The target is an Rrf2 family transcriptional regulator from Gammaproteobacteria.

Target sequence: MRTAMQLTRFTDYSIKALVYLAEHPDEWVTIRQISEDYDISRNHLMKVASFLGTQGYLRSQRGPGGGIRLRVTPSDINLADVIMDAEGSMTLLDCMNETKAEIDAVQSRLRSVLVQAIQAFVDSLSVHTLEDLVSQGEGETAAAAPQ

Starting minibinder: PLSALARLRIGLRYRRLMAKARRSVGPDGKVREEDIAELEREFQRLLAYADELADILARRVPDGAEFERQEGQVPGTVEEFLDRFDKHIDRVRP

Folding the sequences together gives this model.
Amino acid sequence: MRTAMQLTRFTDYSIKALVYLAEHPDEWVTIRQISEDYDISRNHLMKVASFLGTQGYLRSQRGPGGGIRLRVTPSDINLADVIMDAEGSMTLLDCMNETKAEIDAVQSRLRSVLVQAIQAFVDSLSVHTLEDLVSQGEGETAAAAPQ
Amino acid sequence: PLSALARLRIGLRYRRLMAKARRSVGPDGKVREEDIAELEREFQRLLAYADELADILARRVPDGAEFERQEGQVPGTVEEFLDRFDKHIDRVRP
Repeated sequence: MRTAMQLTRFTDYSIKALVYLAEHPDEWVTIRQISEDYDISRNHLMKVASFLGTQGYLRSQRGPGGGIRLRVTPSDINLADVIMDAEGSMTLLDCMNETKAEIDAVQSRLRSVLVQAIQAFVDSLSVHTLEDLVSQGEGETAAAAPQ
Repeated sequence: PLSALARLRIGLRYRRLMAKARRSVGPDGKVREEDIAELEREFQRLLAYADELADILARRVPDGAEFERQEGQVPGTVEEFLDRFDKHIDRVRP
């Protein structure tokens, strides 16, 4: 199986959870609701919610009637930031070890090309926000659609 | 001067930190009190990381790590941060 440029399942679930919350902006949403509507295990969503909370994307409230909700407006959530947060230190960058003493000229040129490619990847994502994934109606209120 | 890879790594980390700080801004336009200590610690870790990379690339660790030179002022852009950092390294190298 070939997977040259694949985002992790964790990133996919993080984006899906954010989209779900953006479609329910005025209510506390439970992990169970997201799990059932998107058919994602509650165990995975608990880890996703904890991560998103740590990164400042959402709030949580315990107890009956509690849940999670977005802490920020969807149009203020940049997709490049979400993906970089969820993928950690950008695993591709980690394979290019900056601390090696010397590399040959070919490896040096390849590293420079890869840096440019990564910057282009980030720049392309940076023009999009979570709002772009929620609805195409630009300011229209859309009812949440179950999957 | 930092390599393109080092500048990219530092710049992306700084961008993520600034985005996290913006998410911590409350209705009054100020960073929420409960988030300040963690954000400051993350900024200091980023400065330490940038110093470590500069030392590896420049063969020397700067004395005293003076990247906070204008205390109370955080750079507004990644390029501003990287420019301050490059100037710091140039001033402490022989």

All structures and outcomes described here are computed, and none has been confirmed by experiment.

## Variant 1: L5H, L12Q, L53M

Binder L5 rests against target M96, E98 and V115, binder L12 against target M84 and V122, and binder L53 grazes target E98. Modelling places this variant far below the starting design, with no reliable binding mode. Putting polar groups in place of both helix 1 leucines probably spoils their fit to a largely hydrophobic surface.

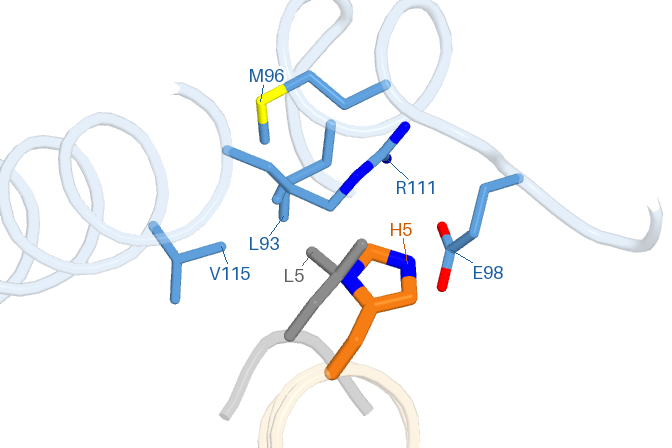
L5H beside target L93, M96, E98, R111 and V115, with the old side chain gray, the new one orange and target residues blue. The close-ups each come from a single predicted structure, whose polar contacts are dashed; the description keeps to bonds found in a majority of the models.

## Variant 2: R9M, A19N, L53K

Binder R9 lies against target L93 and hydrogen-bonds to its backbone, while A19 touches target D81 and L53 brushes target E98. With these substitutions, predicted binding falls sharply, and the complex cannot be modelled with confidence. Methionine cannot make arginine's hydrogen bond and asparagine may crowd target D81, but their effects cannot be separated.

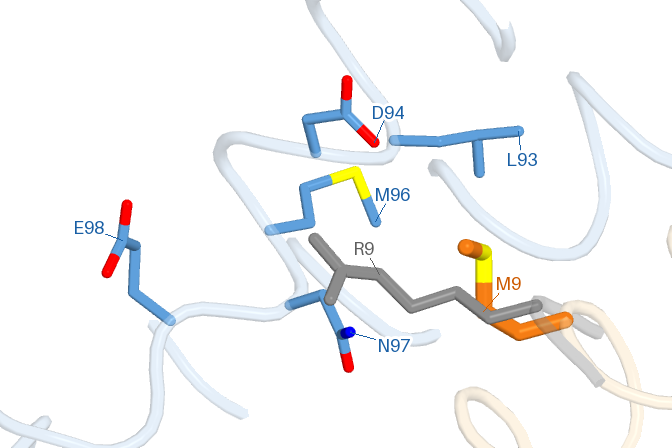
R9M near target L93, D94, M96, N97 and E98.

## Variant 3: S24W, R32E, D35E, L57V

Target R71 is grazed by binder S24, forms a salt bridge with binder D35, and lies against the like-charged binder R32. Binder L57 skims target E98. This variant is a stronger predicted binder than the start and becomes the working design.

W24 lies across target T54, G56 and R71, hydrogen-bonding to the T54 backbone, and the backbones of binder R23 and W24 bond to target R71. E32, E35 and V57 make no lasting target contact, and binder A19 leaves target D81. The broad indole ring and relief from charge repulsion could both contribute.

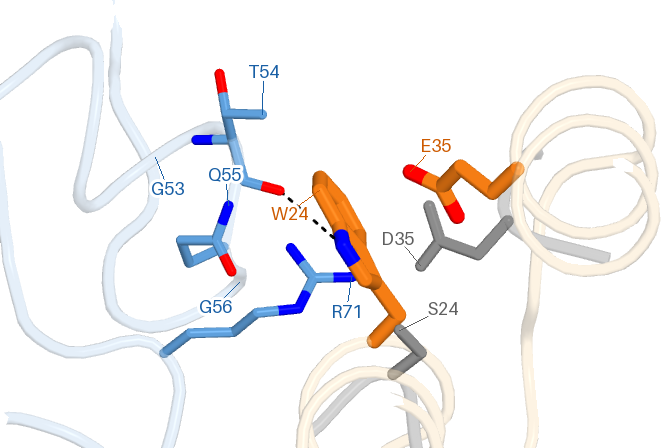
S24W and D35E with target G53, T54, Q55, G56 and R71.

## Variant 4: S3Y, R9N, R23A

Binder S3 now has no steady partner, and R9 only brushes target L93, M96 and N97. Binder R23 lies against target G56, Y57 and V72, hydrogen-bonds to Y57 and the Q55 backbone, and forms a salt bridge with D85. The prediction puts the variant far beneath the working design and finds no dependable placement. Losing R23 is the likeliest cause, since alanine has neither its reach nor its charge.

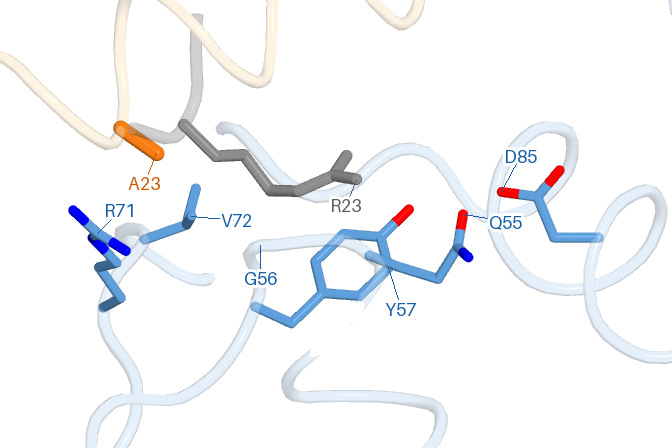
R23A amid target Q55, G56, Y57, R71, V72 and D85.

## Variant 5: R9L, L12A, R23Q, E79R

These substitutions replace binder R9 near target L93, L12 on target M84 and V122, R23 at target D85, and E79, which has no steady contact. Computed binding drops steeply, leaving the arrangement uncertain. Glutamine can donate hydrogen bonds but cannot form a salt bridge, and alanine probably leaves a gap where L12 sat.

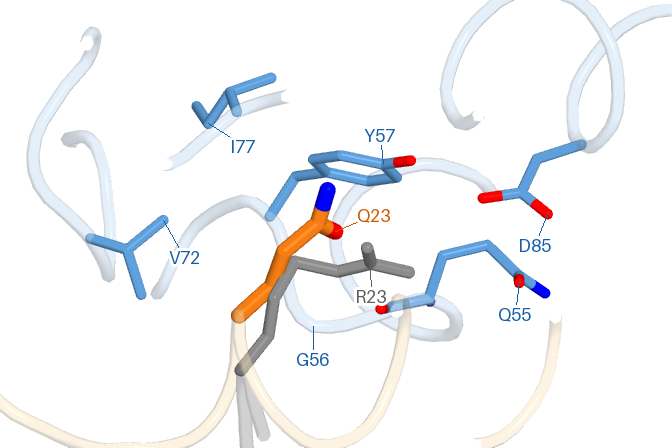
R23Q, laid onto the earlier design's pose, with target Q55, G56, Y57, V72, I77 and D85.

## Variant 6: L8I, R9M, K20R, R23W

Binder L8 touches target L93, V115 and I118, R9 skirts target L93, K20 leans on target Q55, and R23 pairs with target D85. The result is a much weaker predicted binder without a well-defined complex. Bulk at position 23 seems a poor substitute for charge and hydrogen bonding, although the other substitutions may share responsibility.

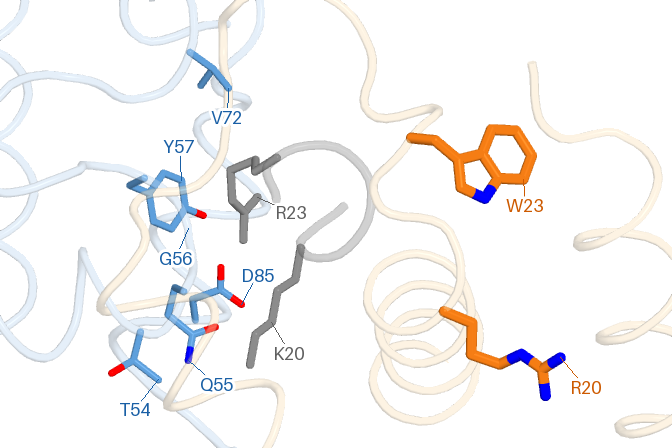
R23W and K20R, laid onto the earlier design's pose, with target T54, Q55, G56, Y57, V72 and D85.

## Variant 7: L12I, R15E, K20R

Binder L12 covers target M84 and V122, and K20 meets target Q55. Binder R15 forms a salt bridge with target D81, hydrogen-bonds to N78 and S126, and touches M84. Modelling ranks the variant far below the working design and gives no trustworthy orientation. Glutamate at position 15 would face the acidic target D81, plausibly turning attraction into repulsion.

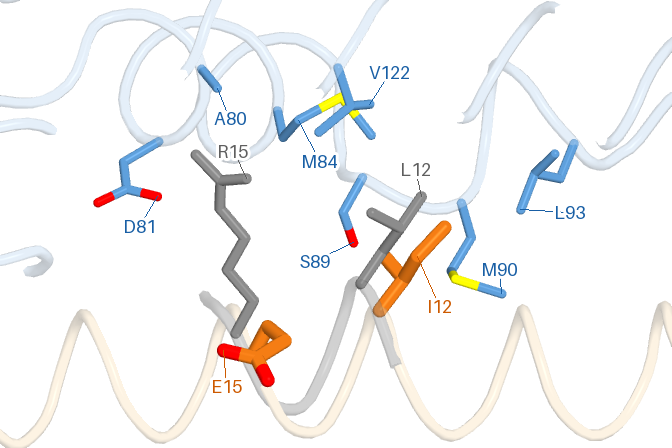
R15E and L12I with target A80, D81, M84, S89, M90, L93 and V122.

## Variant 8: R9Q, R16K, L17V, Y49K

Binder R9 has only glancing contacts around target L93, whereas R16 touches target M84 and forms a salt bridge with D85. Binder L17 and Y49 have no steady target partners. When all four are replaced, predicted binding rises, and this becomes the working design.

Q9 settles against target L93, K16 only grazes target D85, and V17 and K49 stay clear. Elsewhere, binder D28 gains a salt bridge with target R71. These new contacts may outweigh what R16 provided, whose salt bridge appears dispensable here.

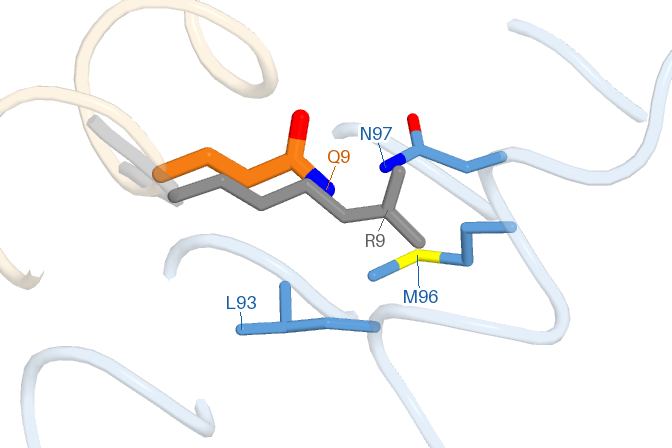
R9Q beside target L93, M96 and N97.

## Variant 9: Q9E, R23Y, R93Q

Binder Q9 rests on target L93, R23 bridges target Y57 and D85, and binder R93 brushes target T54. This binder is predicted to be far weaker, and its position is unresolved. Tyrosine cannot supply the positive charge that target D85 seems to favor, and E9 adds a negative charge near a hydrophobic residue.

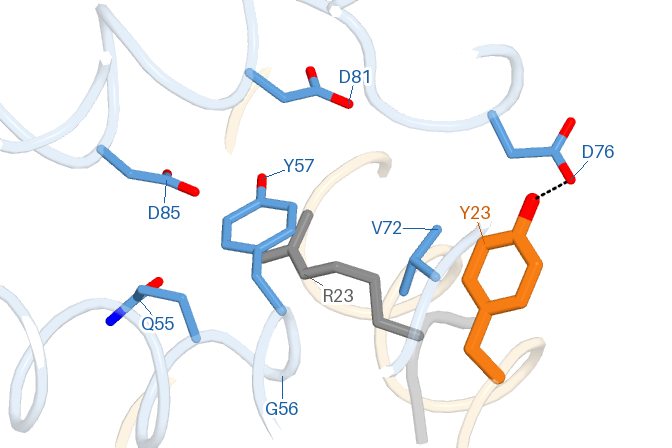
R23Y with target Q55, G56, Y57, V72, D76, D81 and D85.

## Variant 10: Q9E, R15V, K20F, R69H

Binder Q9 touches target L93, R15 engages target N78, D81 and S126, and K20 contacts target Q55. On helix 3, binder R69 lies against target A101 and bonds to its backbone. The calculation sets the variant far below the working design, with no convincing binding mode. Valine cannot reproduce the polar interactions of R15, one plausible cause among several.

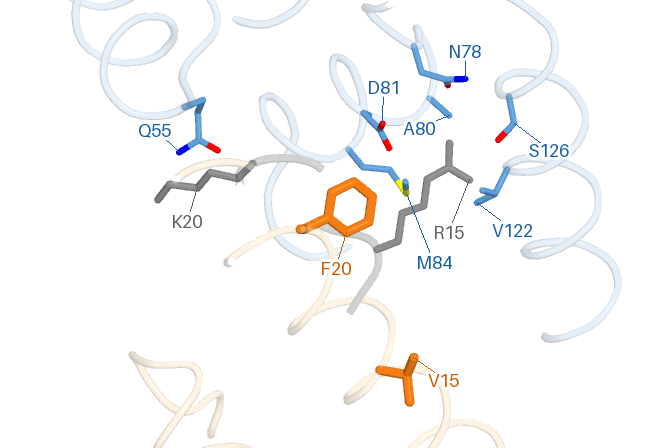
R15V and K20F, laid onto the earlier design's pose, with target Q55, N78, A80, D81, M84, V122 and S126.

## Variant 11: L8V, D90S, R93Q

Binder L8 sits against target V115 and I118, while binder D90 and R93 both skim target T54. With these substitutions, expected binding declines greatly.

The binder shifts, so that V8 meets target V115 and Q119, Q93 rests on target T54, and S90 loses contact. Binder L5 leaves target M96, Q9 leaves target L93, and W24 loses its bond to the target T54 backbone. The shorter valine may fail to reach target I118 and so unsettle helix 1.

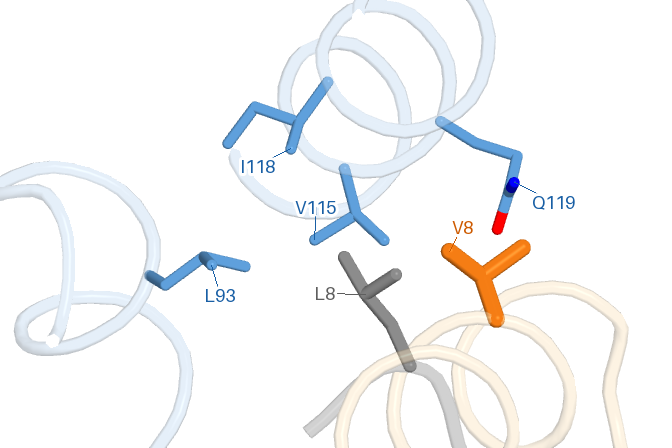
L8V with target L93, V115, I118 and Q119.

## Variant 12: R15H, K20H, R69I, D90L

The original binder residues face separate parts of the target: R15 at N78, D81 and S126, K20 at Q55, R69 at A101, and D90, faintly, at T54. The variant is a far poorer predicted binder, with no credible placement. Histidine is shorter than arginine and mostly uncharged, so it probably cannot maintain the salt bridge to target D81.

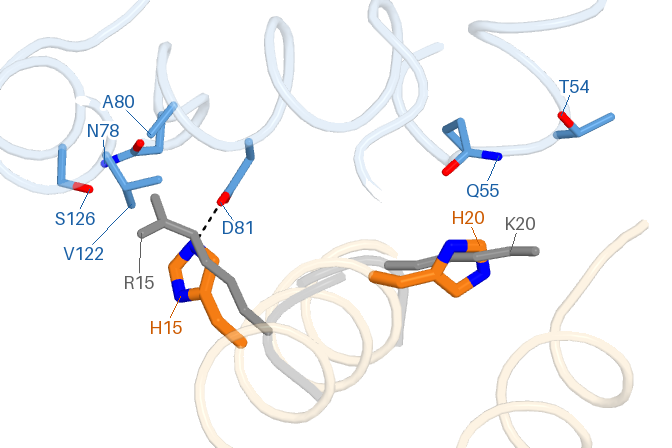
R15H and K20H with target T54, Q55, N78, A80, D81, V122 and S126.

## Variant 13: L8I, K16F, R93Q

Binder L8 contacts target V115 and I118, K16 grazes target D85, and R93 grazes target T54. Modelling places the variant below the working design.

F16 spreads over target D81, M84, M90 and V122, and Q93 hydrogen-bonds to target T54. However, the binder shifts again: I8 trades target I118 for Q119, and binder L5, Q9 and K20 lose target M96, L93 and Q55, respectively. Binder L5, Q9 and L12 find new partners, apparently without compensating. A β-branched residue at position 8 may fit poorly, but both shifted variants also carry R93Q.

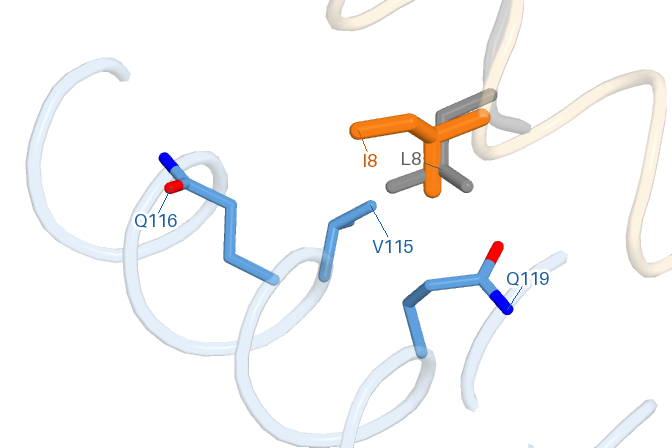
L8I with target V115, Q116 and Q119, the old binder laid onto the new pose.

## Variant 14: R15F, K16R, R23M, R69E

Binder R15 and R23 form salt bridges with target D81 and D85, respectively, K16 brushes target D85, and R69 bonds to the target A101 backbone. Predicted binding falls heavily, and no reliable complex emerges. Phenylalanine and methionine leave the aspartates without their established partners, and restoring R16 seems unable to make up for this.

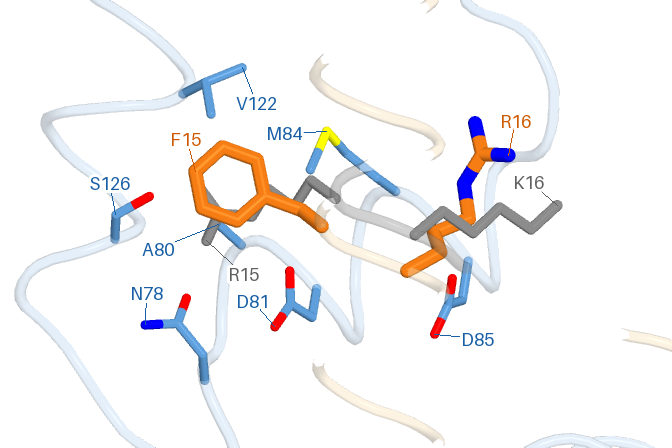
R15F and K16R, laid onto the earlier design's pose, with target N78, A80, D81, M84, D85, V122 and S126.

## Variant 15: Q9R, K16R, W24S

These substitutions restore starting residues. Binder Q9 touches target L93, K16 skims target D85, and W24 covers target G56 and R71 while bonding to the T54 backbone. The variant is a much weaker predicted binder than the working design.

R9 regains its bond to the target L93 backbone, and R16 its contacts with target M84, D85 and G88. S24 makes only a backbone hydrogen bond to target R71. Since both arginines are tolerated in variant 3, losing the tryptophan is the likeliest explanation, though it is not tested alone.

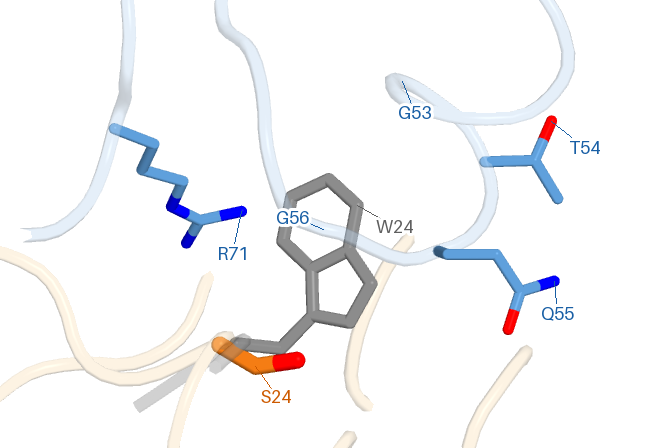
W24S with target G53, T54, Q55, G56 and R71.

## Variant 16: V57L, P75V, K87R

None of binder V57, P75 and K87 steadily touches the target. The prediction places this variant above the working design, and it is retained.

The new side chains also stay off the target, while binder E68 gains a salt bridge with target R111. Replacing a proline in helix 3 might help position E68, but direct contacts do not explain the gain.

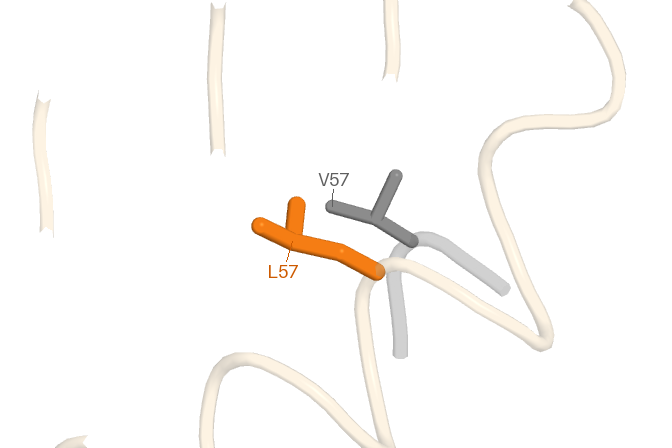
V57L, with no target residue close enough to be drawn.

## What the predictions favor

The best design is variant 16, which also inherits the substitutions of variants 3 and 8, apart from the reverted L57V. It has a confidently modelled interface and is predicted to bind far better than the start.

Final sequence: PLSALARLQIGLRYRKVMAKARRWVGPDGKVEEEEIAELEREFQRLLAKADELADILARRVPDGAEFERQEGQVVGTVEEFLDRFDRHIDRVRP

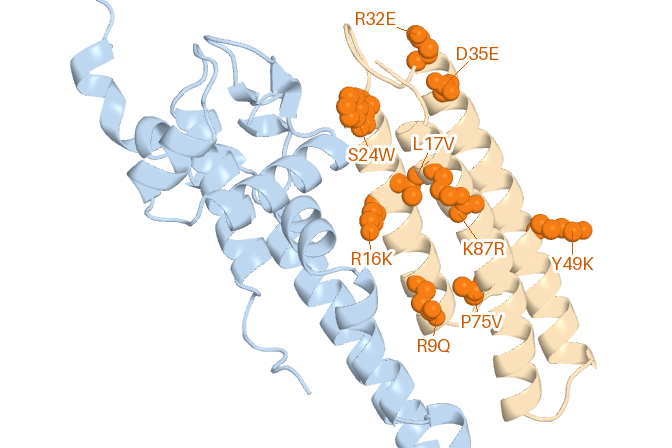
The final complex, with the target pale blue, the binder pale orange and side chains that differ from the start as orange spheres.

Because substitutions always come in groups, preferences at single positions remain inferences. The predictions favor an interface carried by binder helix 1. Leucines at positions 5, 8 and 12 cover the hydrophobic surface of target M84, L93, M96, V115, I118 and V122, with a neutral glutamine at 9 against target L93. Arginines at 15 and 23 pair with target D81 and D85 while hydrogen-bonding to neighboring residues. Lysine at 20 lies along target Q55, and a large aromatic residue, W24, covers target G56 and R71. At the margins, acidic binder residues meet target arginines, D28 with R59 in the final model and E68 with R111.

The predictions disfavor every variant that replaces binder R15 or R23, as well as those with polar residues at 5 and 12, β-branched residues at 8 or 12, alanine at 12, or a return to serine at 24. They favor preserving the placement of helix 1 over gaining new contacts that displace it.